# A nanobody against a Morchella tautomerase-like protein

The target, a tautomerase cis-CaaD-like domain-containing protein from Morchella: MPTFQLTTTLPFTASQKATLAENITNIHCTLTGADRVAVQVIFRHLAPEDHYHGGLPTAAAVGTLIWVHTICKSGRTQEAKDRIMKDVLEMIAKEAGVEKRQILFYMQEIDIENTLQFFDELSLARRE

The starting nanobody: QVQLVESGGGLVQPGGSLRLSCAASGSIPYSYIVGWYRQAPGEQRESVASMKGLLNINYADSVKGRFTISRDNAKNTVALQMNSLKPEDTAVYYCHAFHDYLYRVYDYWGQGTQVTVSS

Structure prediction before any mutation:
Amino acid sequence: MPTFQLTTTLPFTASQKATLAENITNIHCTLTGADRVAVQVIFRHLAPEDHYHGGLPTAAAVGTLIWVHTICKSGRTQEAKDRIMKDVLEMIAKEAGVEKRQILFYMQEIDIENTLQFFDELSLARRE
Amino acid sequence: QVQLVESGGGLVQPGGSLRLSCAASGSIPYSYIVGWYRQAPGEQRESVASMKGLLNINYADSVKGRFTISRDNAKNTVALQMNSLKPEDTAVYYCHAFHDYLYRVYDYWGQGTQVTVSS
Repeated sequence: MPTFQLTTTLPFTASQKATLAENITNIHCTLTGADRVAVQVIFRHLAPEDHYHGGLPTAAAVGTLIWVHTICKSGRTQEAKDRIMKDVLEMIAKEAGVEKRQILFYMQEIDIENTLQFFDELSLARRE
Repeated sequence: QVQLVESGGGLVQPGGSLRLSCAASGSIPYSYIVGWYRQAPGEQRESVASMKGLLNINYADSVKGRFTISRDNAKNTVALQMNSLKPEDTAVYYCHAFHDYLYRVYDYWGQGTQVTVSS
């Protein structure tokens, strides 16, 4: 159960979304050993008038940004979290054709006990 | 079905080094816990080192700082670098791969390779 939400005014094509989702899943599973089905990737497109920094439209204030909001289980070392963020950030920069400074990355940890998943009817999934 | 074959065991002097290798007959996903167990005569088999993905690595206290586990998925191998070997490291070493998902258990063992540390 990690979730990666990519929020931006950039218009990703369906092909770019598929590639980004596949690459995020590969990076996360390679690093953590999570089962692939546990990795969720969500794309949220914003109209330019819906995104502001410093009271100005984001493009005028700081240029185009991609906000990556990651929700993951708690308990990893900071070193492991940094590695996940770095590898995902670098991949997104390359695929989206943006500079690393244009990616804002939040990692929000939640306790697995605060999750409930039903990937099959015989288990309560509180893990990724 | 995956088969695991260990190699690299042998006789070594105290303080020496060995590198064990485990060749898998097929791909082992990162969701599997892969690792090494050992068993000395008359003792129970014990976990030595394990990993799940590249970042979730565990060692037995008796080998921390001396042994390093790694894997190479391009070659379907899992390795154990053993440094500063002691007589108490003498055992048969087994490669292990395990996954328990959706009521299915995947539990594969190698045949073992002997490591003997003796002057």

The site combines helical and loop residues. The nanobody's CDR1 and CDR2 loops meet target T30, L31 and G33, with CDR2 also reaching target A80 and R83, while CDR3 meets target D35. Numbering is sequential along each chain and follows no antibody scheme. Every change is made in the binder and judged against the incumbent, the best design so far. All structures and outcomes here are computed, not measured.

## The three loops around target T30, L31 and D35

Trial 1. Is it correct to say that Y30→M in CDR1 with L54→R in CDR2 outperforms the starting design?

Prediction: Incorrect; it underperforms badly. Both original residues rest against target T30, and L54 forms backbone hydrogen bonds with target T30 and L31. The variant cannot be placed reliably, so its contacts are unknown.

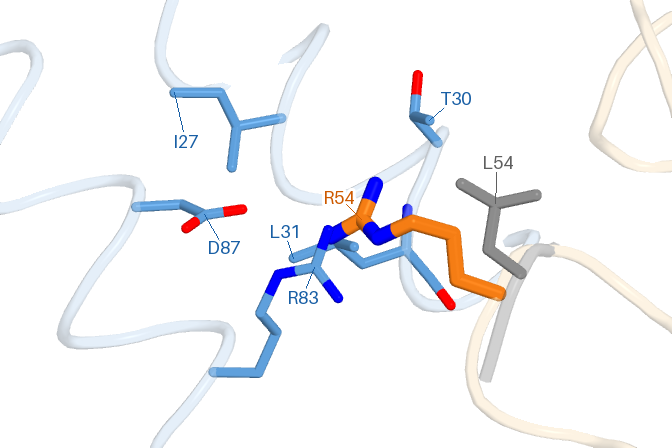
L54→R overlaid on the earlier pose near target T30, L31 and R83, with the old side chain gray, the new one orange and target residues blue. Throughout, dashed lines are the polar contacts of just the one model drawn; the text counts only contacts that most of the models share.

Trial 2. Would L55→F in CDR2 with Y101→V in CDR3 be preferred over the incumbent?

Prediction: No, the incumbent is expected to bind far better. Its L55 lies against target L31, A80 and R83, and its Y101 against target D35. No dependable pose emerges to show which change does the damage.

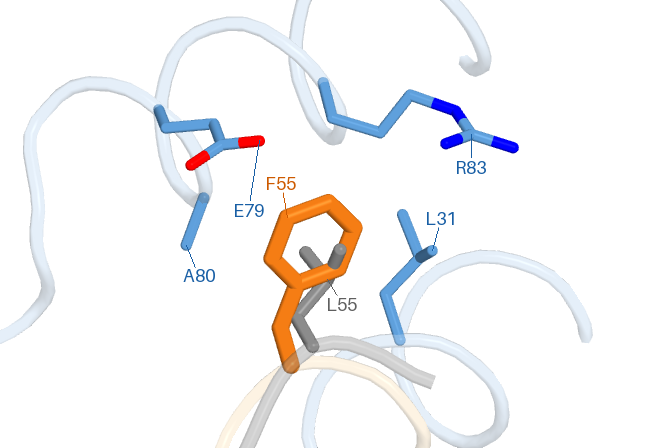
L55→F beside target L31, E79, A80 and R83.

Trial 3. Which direction does binding move with L55→K and the CDR3 change L102→D?

Prediction: Sharply downward. Binder L102 only grazes target D120, whereas L55 sits on a largely nonpolar patch. The variant's placement is uncertain, but a charge on that patch and an acid near target D120 could both be costly.

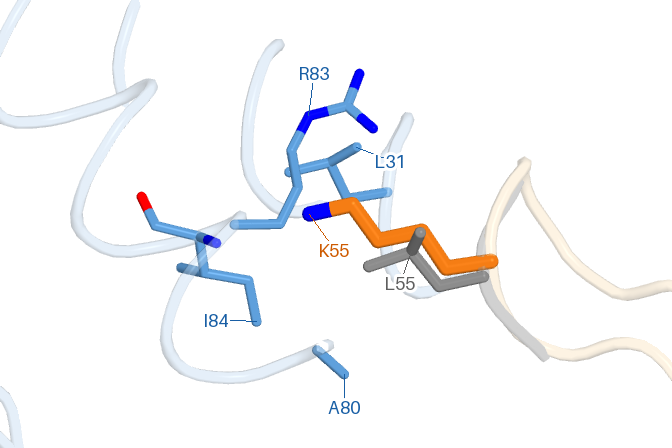
L55→K overlaid on the earlier pose near target L31, A80, R83 and I84.

Trial 4. Is it correct that Y30→S with Y101→H beats the incumbent?

Prediction: Incorrect; it underperforms. Where binder Y30 leans on target T30, serine only brushes target C29, T30 and G33. Binder H101 loses the contact with target D35 and finds no lasting replacement. Either loss could explain the decline.

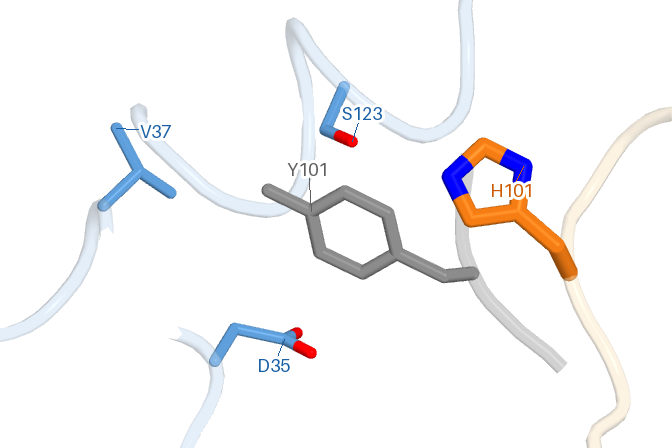
Y101→H with target D35, V37 and S123.

Trial 5. Would L55→F with Y101→D be the better choice for engaging the target?

Prediction: No, the incumbent binds better in the model. Binder F55 keeps leucine's contacts, including the backbone hydrogen bond to target L31, and adds target E79. Binder D101 loses touch with target D35, plausibly because the two acids repel, though its effect is not isolated.

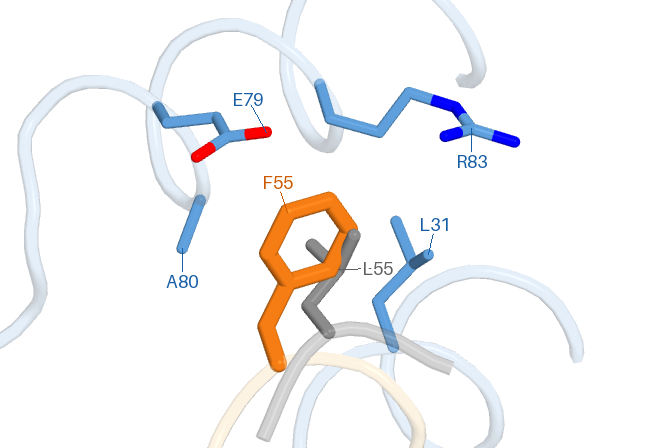
L55→F among target L31, E79, A80 and R83.

## CDR3, its neighbors and the target's acidic residues

Trial 6. Which way does binding move with H99→Y and Y103→R, both in CDR3?

Prediction: Upward, and both changes are carried forward. Binder Y99 hydrogen-bonds to target D35 as histidine does, and also packs against it. Binder Y103 skims target D120, while R103 skims both D120 and E121. The added packing and a positive charge near two acids may each help.

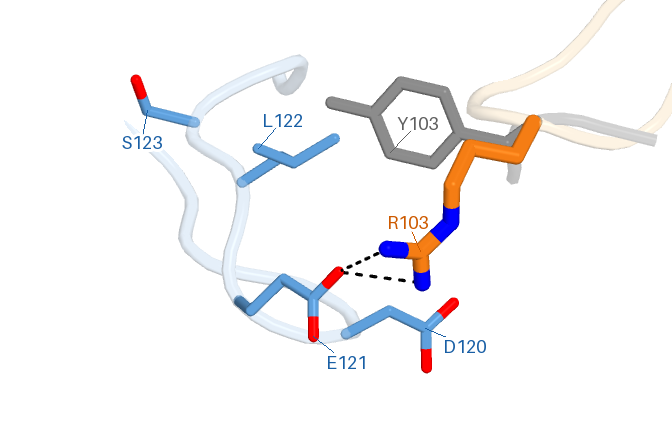
Y103→R near target D120, E121, L122 and S123.

Trial 7. Is it correct to say that Y30→R with L54→K outperforms the new incumbent?

Prediction: Incorrect; it falls far short. Two side chains that lie against target T30 become long and charged, and no trustworthy pose results. Together with trial 1, this suggests that the patch prefers a ring at binder position 30, a nonpolar residue at 54, or both.

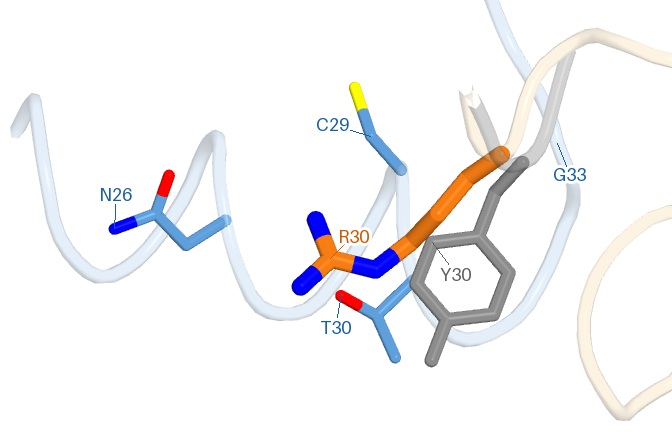
Y30→R overlaid on the earlier pose near target N26, C29, T30 and G33.

Trial 8. Would Y30→W with Y101→S be preferred over the incumbent?

Prediction: Yes, it is expected to bind better, and both changes stay. Binder W30 extends tyrosine's packing from target T30 to C29 and adds a hydrogen bond to T30. Binder Y101 by now only grazes target D35 and R127, whereas S101 settles against target D120 and L122.

The pose shifts, and binder Y99 gains packing and a hydrogen bond to the backbone of target E121, although binder R103 comes near the like-charged target R126. The larger ring and the repositioned CDR3 may share the credit.

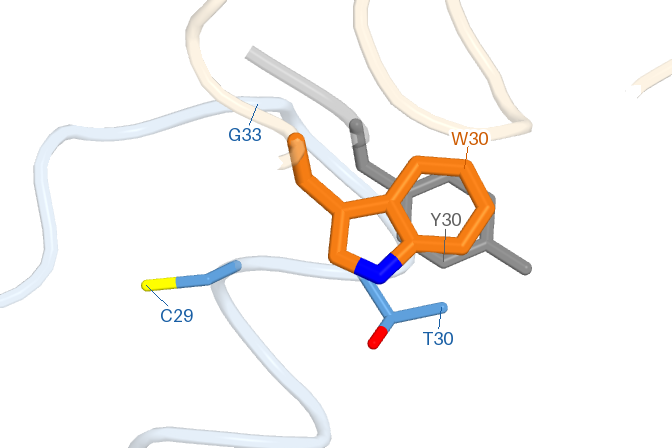
Y30→W beside target C29, T30 and G33.

## CDR1 and CDR3 around target D120 and E121

Trial 9. Where does binding go with P29→A and S31→I in CDR1?

Prediction: Steeply downward. Binder P29 rests on target E121, and S31 lightly touches target G33, A34, D35 and E121. The variant has no reliable placement. Losing proline's rigidity or crowding the target loop with isoleucine are possible causes.

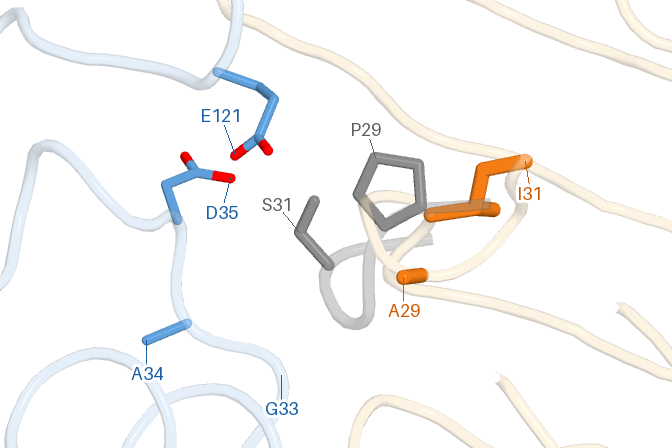
S31→I and P29→A overlaid on the earlier pose near target G33, A34, D35 and E121.

Trial 10. Is it correct that S101→N with L102→F outperforms the incumbent?

Prediction: Incorrect; performance is on par, and the incumbent stays. Binder N101 trades target D120 and L122 for E121. Binder L102 lies against target F118 and D120, with a backbone hydrogen bond to the latter, while F102 merely brushes target L122. Binder Y99 also loses target E121. Binder R103 does leave target R126, but the contacts do not clearly explain the tie.

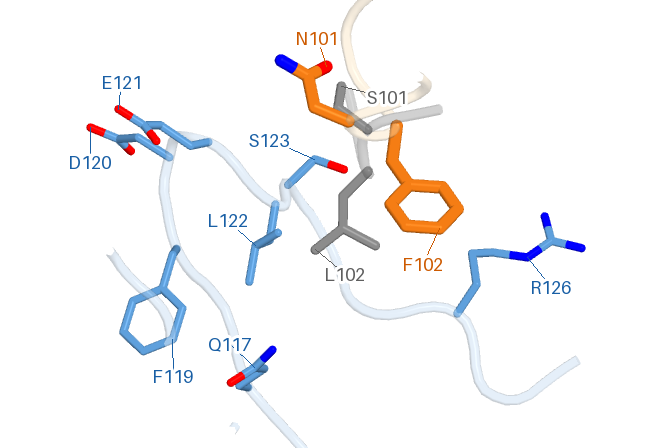
L102→F and S101→N with target F119, D120, E121 and L122.

Trial 11. Would P29→R with R103→W be favored for engaging the target?

Prediction: No, the incumbent's modelled binding is far better. Binder R29 keeps proline's contact with target E121 and adds a salt bridge to it. Binder W103 packs against target F118 and D120 and hydrogen-bonds to the F118 backbone, but gives up arginine's salt bridge to target D120 and hydrogen bond to S123. Binder Y99 loses target E121 as well. The new contacts apparently cannot repay what is lost.

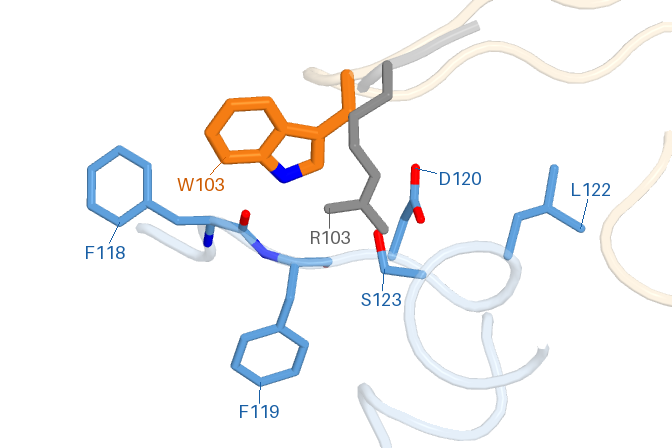
R103→W among target F118, F119, D120, L122 and S123.

Trial 12. Which direction does binding take with Y99→K and S101→L?

Prediction: Downward. Binder K99 forms a salt bridge with target D35 in place of tyrosine's hydrogen bonds and packing with D35 and E121. Binder L101 holds no stable contact, where serine meets target D120 and L122. The pose shifts, and binder Y106 leaves target L122. One charge pair seems a poor substitute for this wider network.

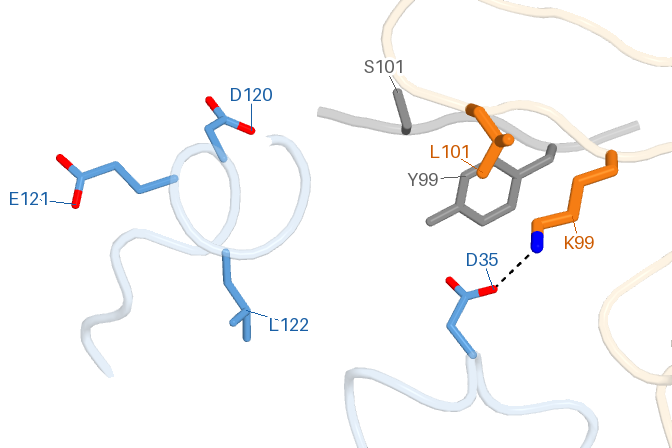
Y99→K and S101→L with target D35, D120, E121 and L122.

## CDR2 and CDR3 around the target's G33–D35 loop

Trial 13. Is it correct to say that K52→S with L55→Y, both in CDR2, beats the incumbent?

Prediction: Incorrect; it underperforms. Binder K52 presses on target G33, while serine scarcely reaches target T32 and G33. Binder Y55 keeps leucine's contacts and adds target E79 and R83, hydrogen-bonding to the latter. Elsewhere, binder R103 gains a salt bridge to target E121, but binder Y99 and Y106 lose packing. Reduced packing at these positions and at 52 may outweigh the gains.

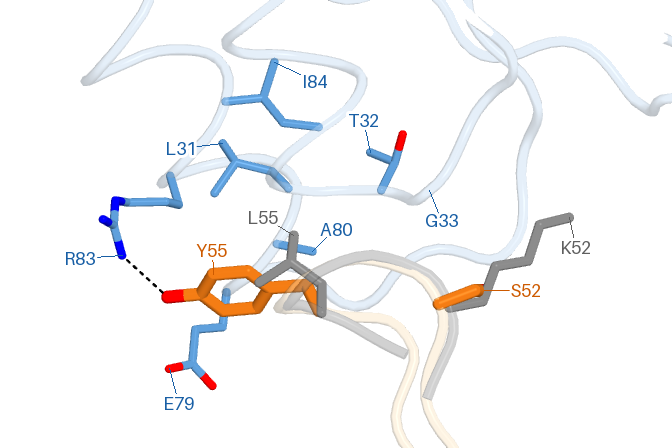
L55→Y and K52→S near target L31, T32, G33, E79, A80 and R83.

Trial 14. Would K52→N with Y99→H be preferred over the incumbent?

Prediction: No, the incumbent is expected to bind far better. The changes remove the lysine lying on target G33 and the tyrosine spanning target D35 and E121, and the variant finds no convincing pose. This agrees with trials 12 and 13, though none separates these positions from their partners.

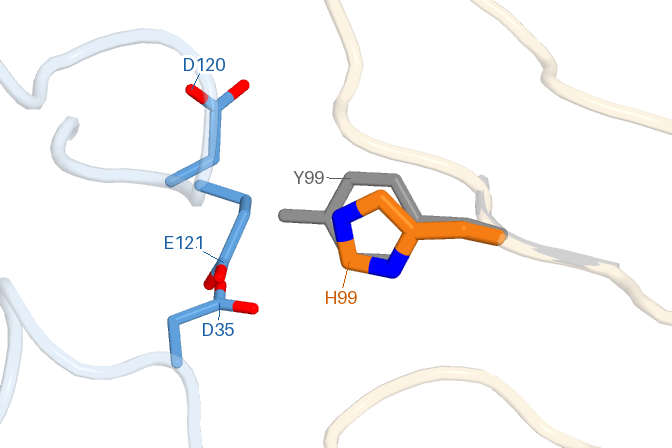
Y99→H overlaid on the earlier pose near target D35, D120 and E121.

Trial 15. Which way does binding move with S101→R and V105→R in CDR3?

Prediction: Upward, and both changes are kept. Where binder S101 rests on target D120 and L122, R101 packs against target D35 and forms salt bridges with both D35 and D120. Binder L102 also gains target D35, Y99 loses target E121, and R103 moves away from target R126. Neither valine nor arginine at binder position 105 makes lasting contact, so the paired salt bridges are the likelier cause, though the added charge at 105 may contribute.

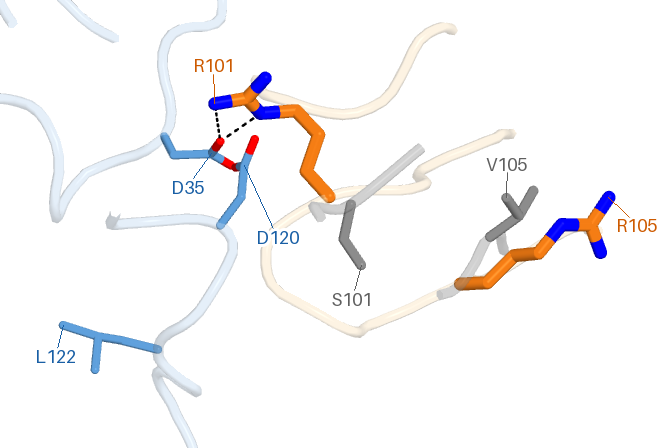
S101→R and V105→R with target D35, D120 and L122.

## The whole interface

The best design carries Y30→W, H99→Y, Y101→R, Y103→R and V105→R. It is predicted to bind far better than the start, with a confidently modelled interface.

Its sequence: QVQLVESGGGLVQPGGSLRLSCAASGSIPWSYIVGWYRQAPGEQRESVASMKGLLNINYADSVKGRFTISRDNAKNTVALQMNSLKPEDTAVYYCHAFYDRLRRRYDYWGQGTQVTVSS

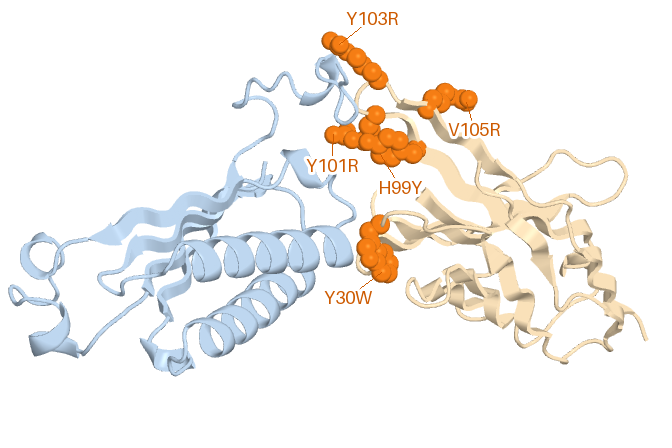
The final complex, with the target pale blue, the binder pale orange and side chains that differ from the start as orange spheres.

Around target C29 to G33, the predictions favor a large aromatic residue at binder position 30, with tryptophan supplying both packing and a hydrogen bond. They favor keeping binder K52 against target G33, and binder L54 and L55, which combine nonpolar packing with backbone hydrogen bonds to target L31.

At the acidic target residues D35 and D120, they favor a more positive CDR3 that still packs well: tyrosine at binder position 99 to bond with D35, arginine at 101 to bridge both acids, and leucine at 102 against target D35, F119 and L124. Binder R103 and R105 arrive with improvements, but neither is among the final design's main contacts.

The predictions disfavor variants that remove the ring at binder position 30, put charges at 54 or 55, shorten K52, or replace P29 or Y99, even when a new salt bridge appears. Because every trial pairs two changes, each preference at a single position remains an inference.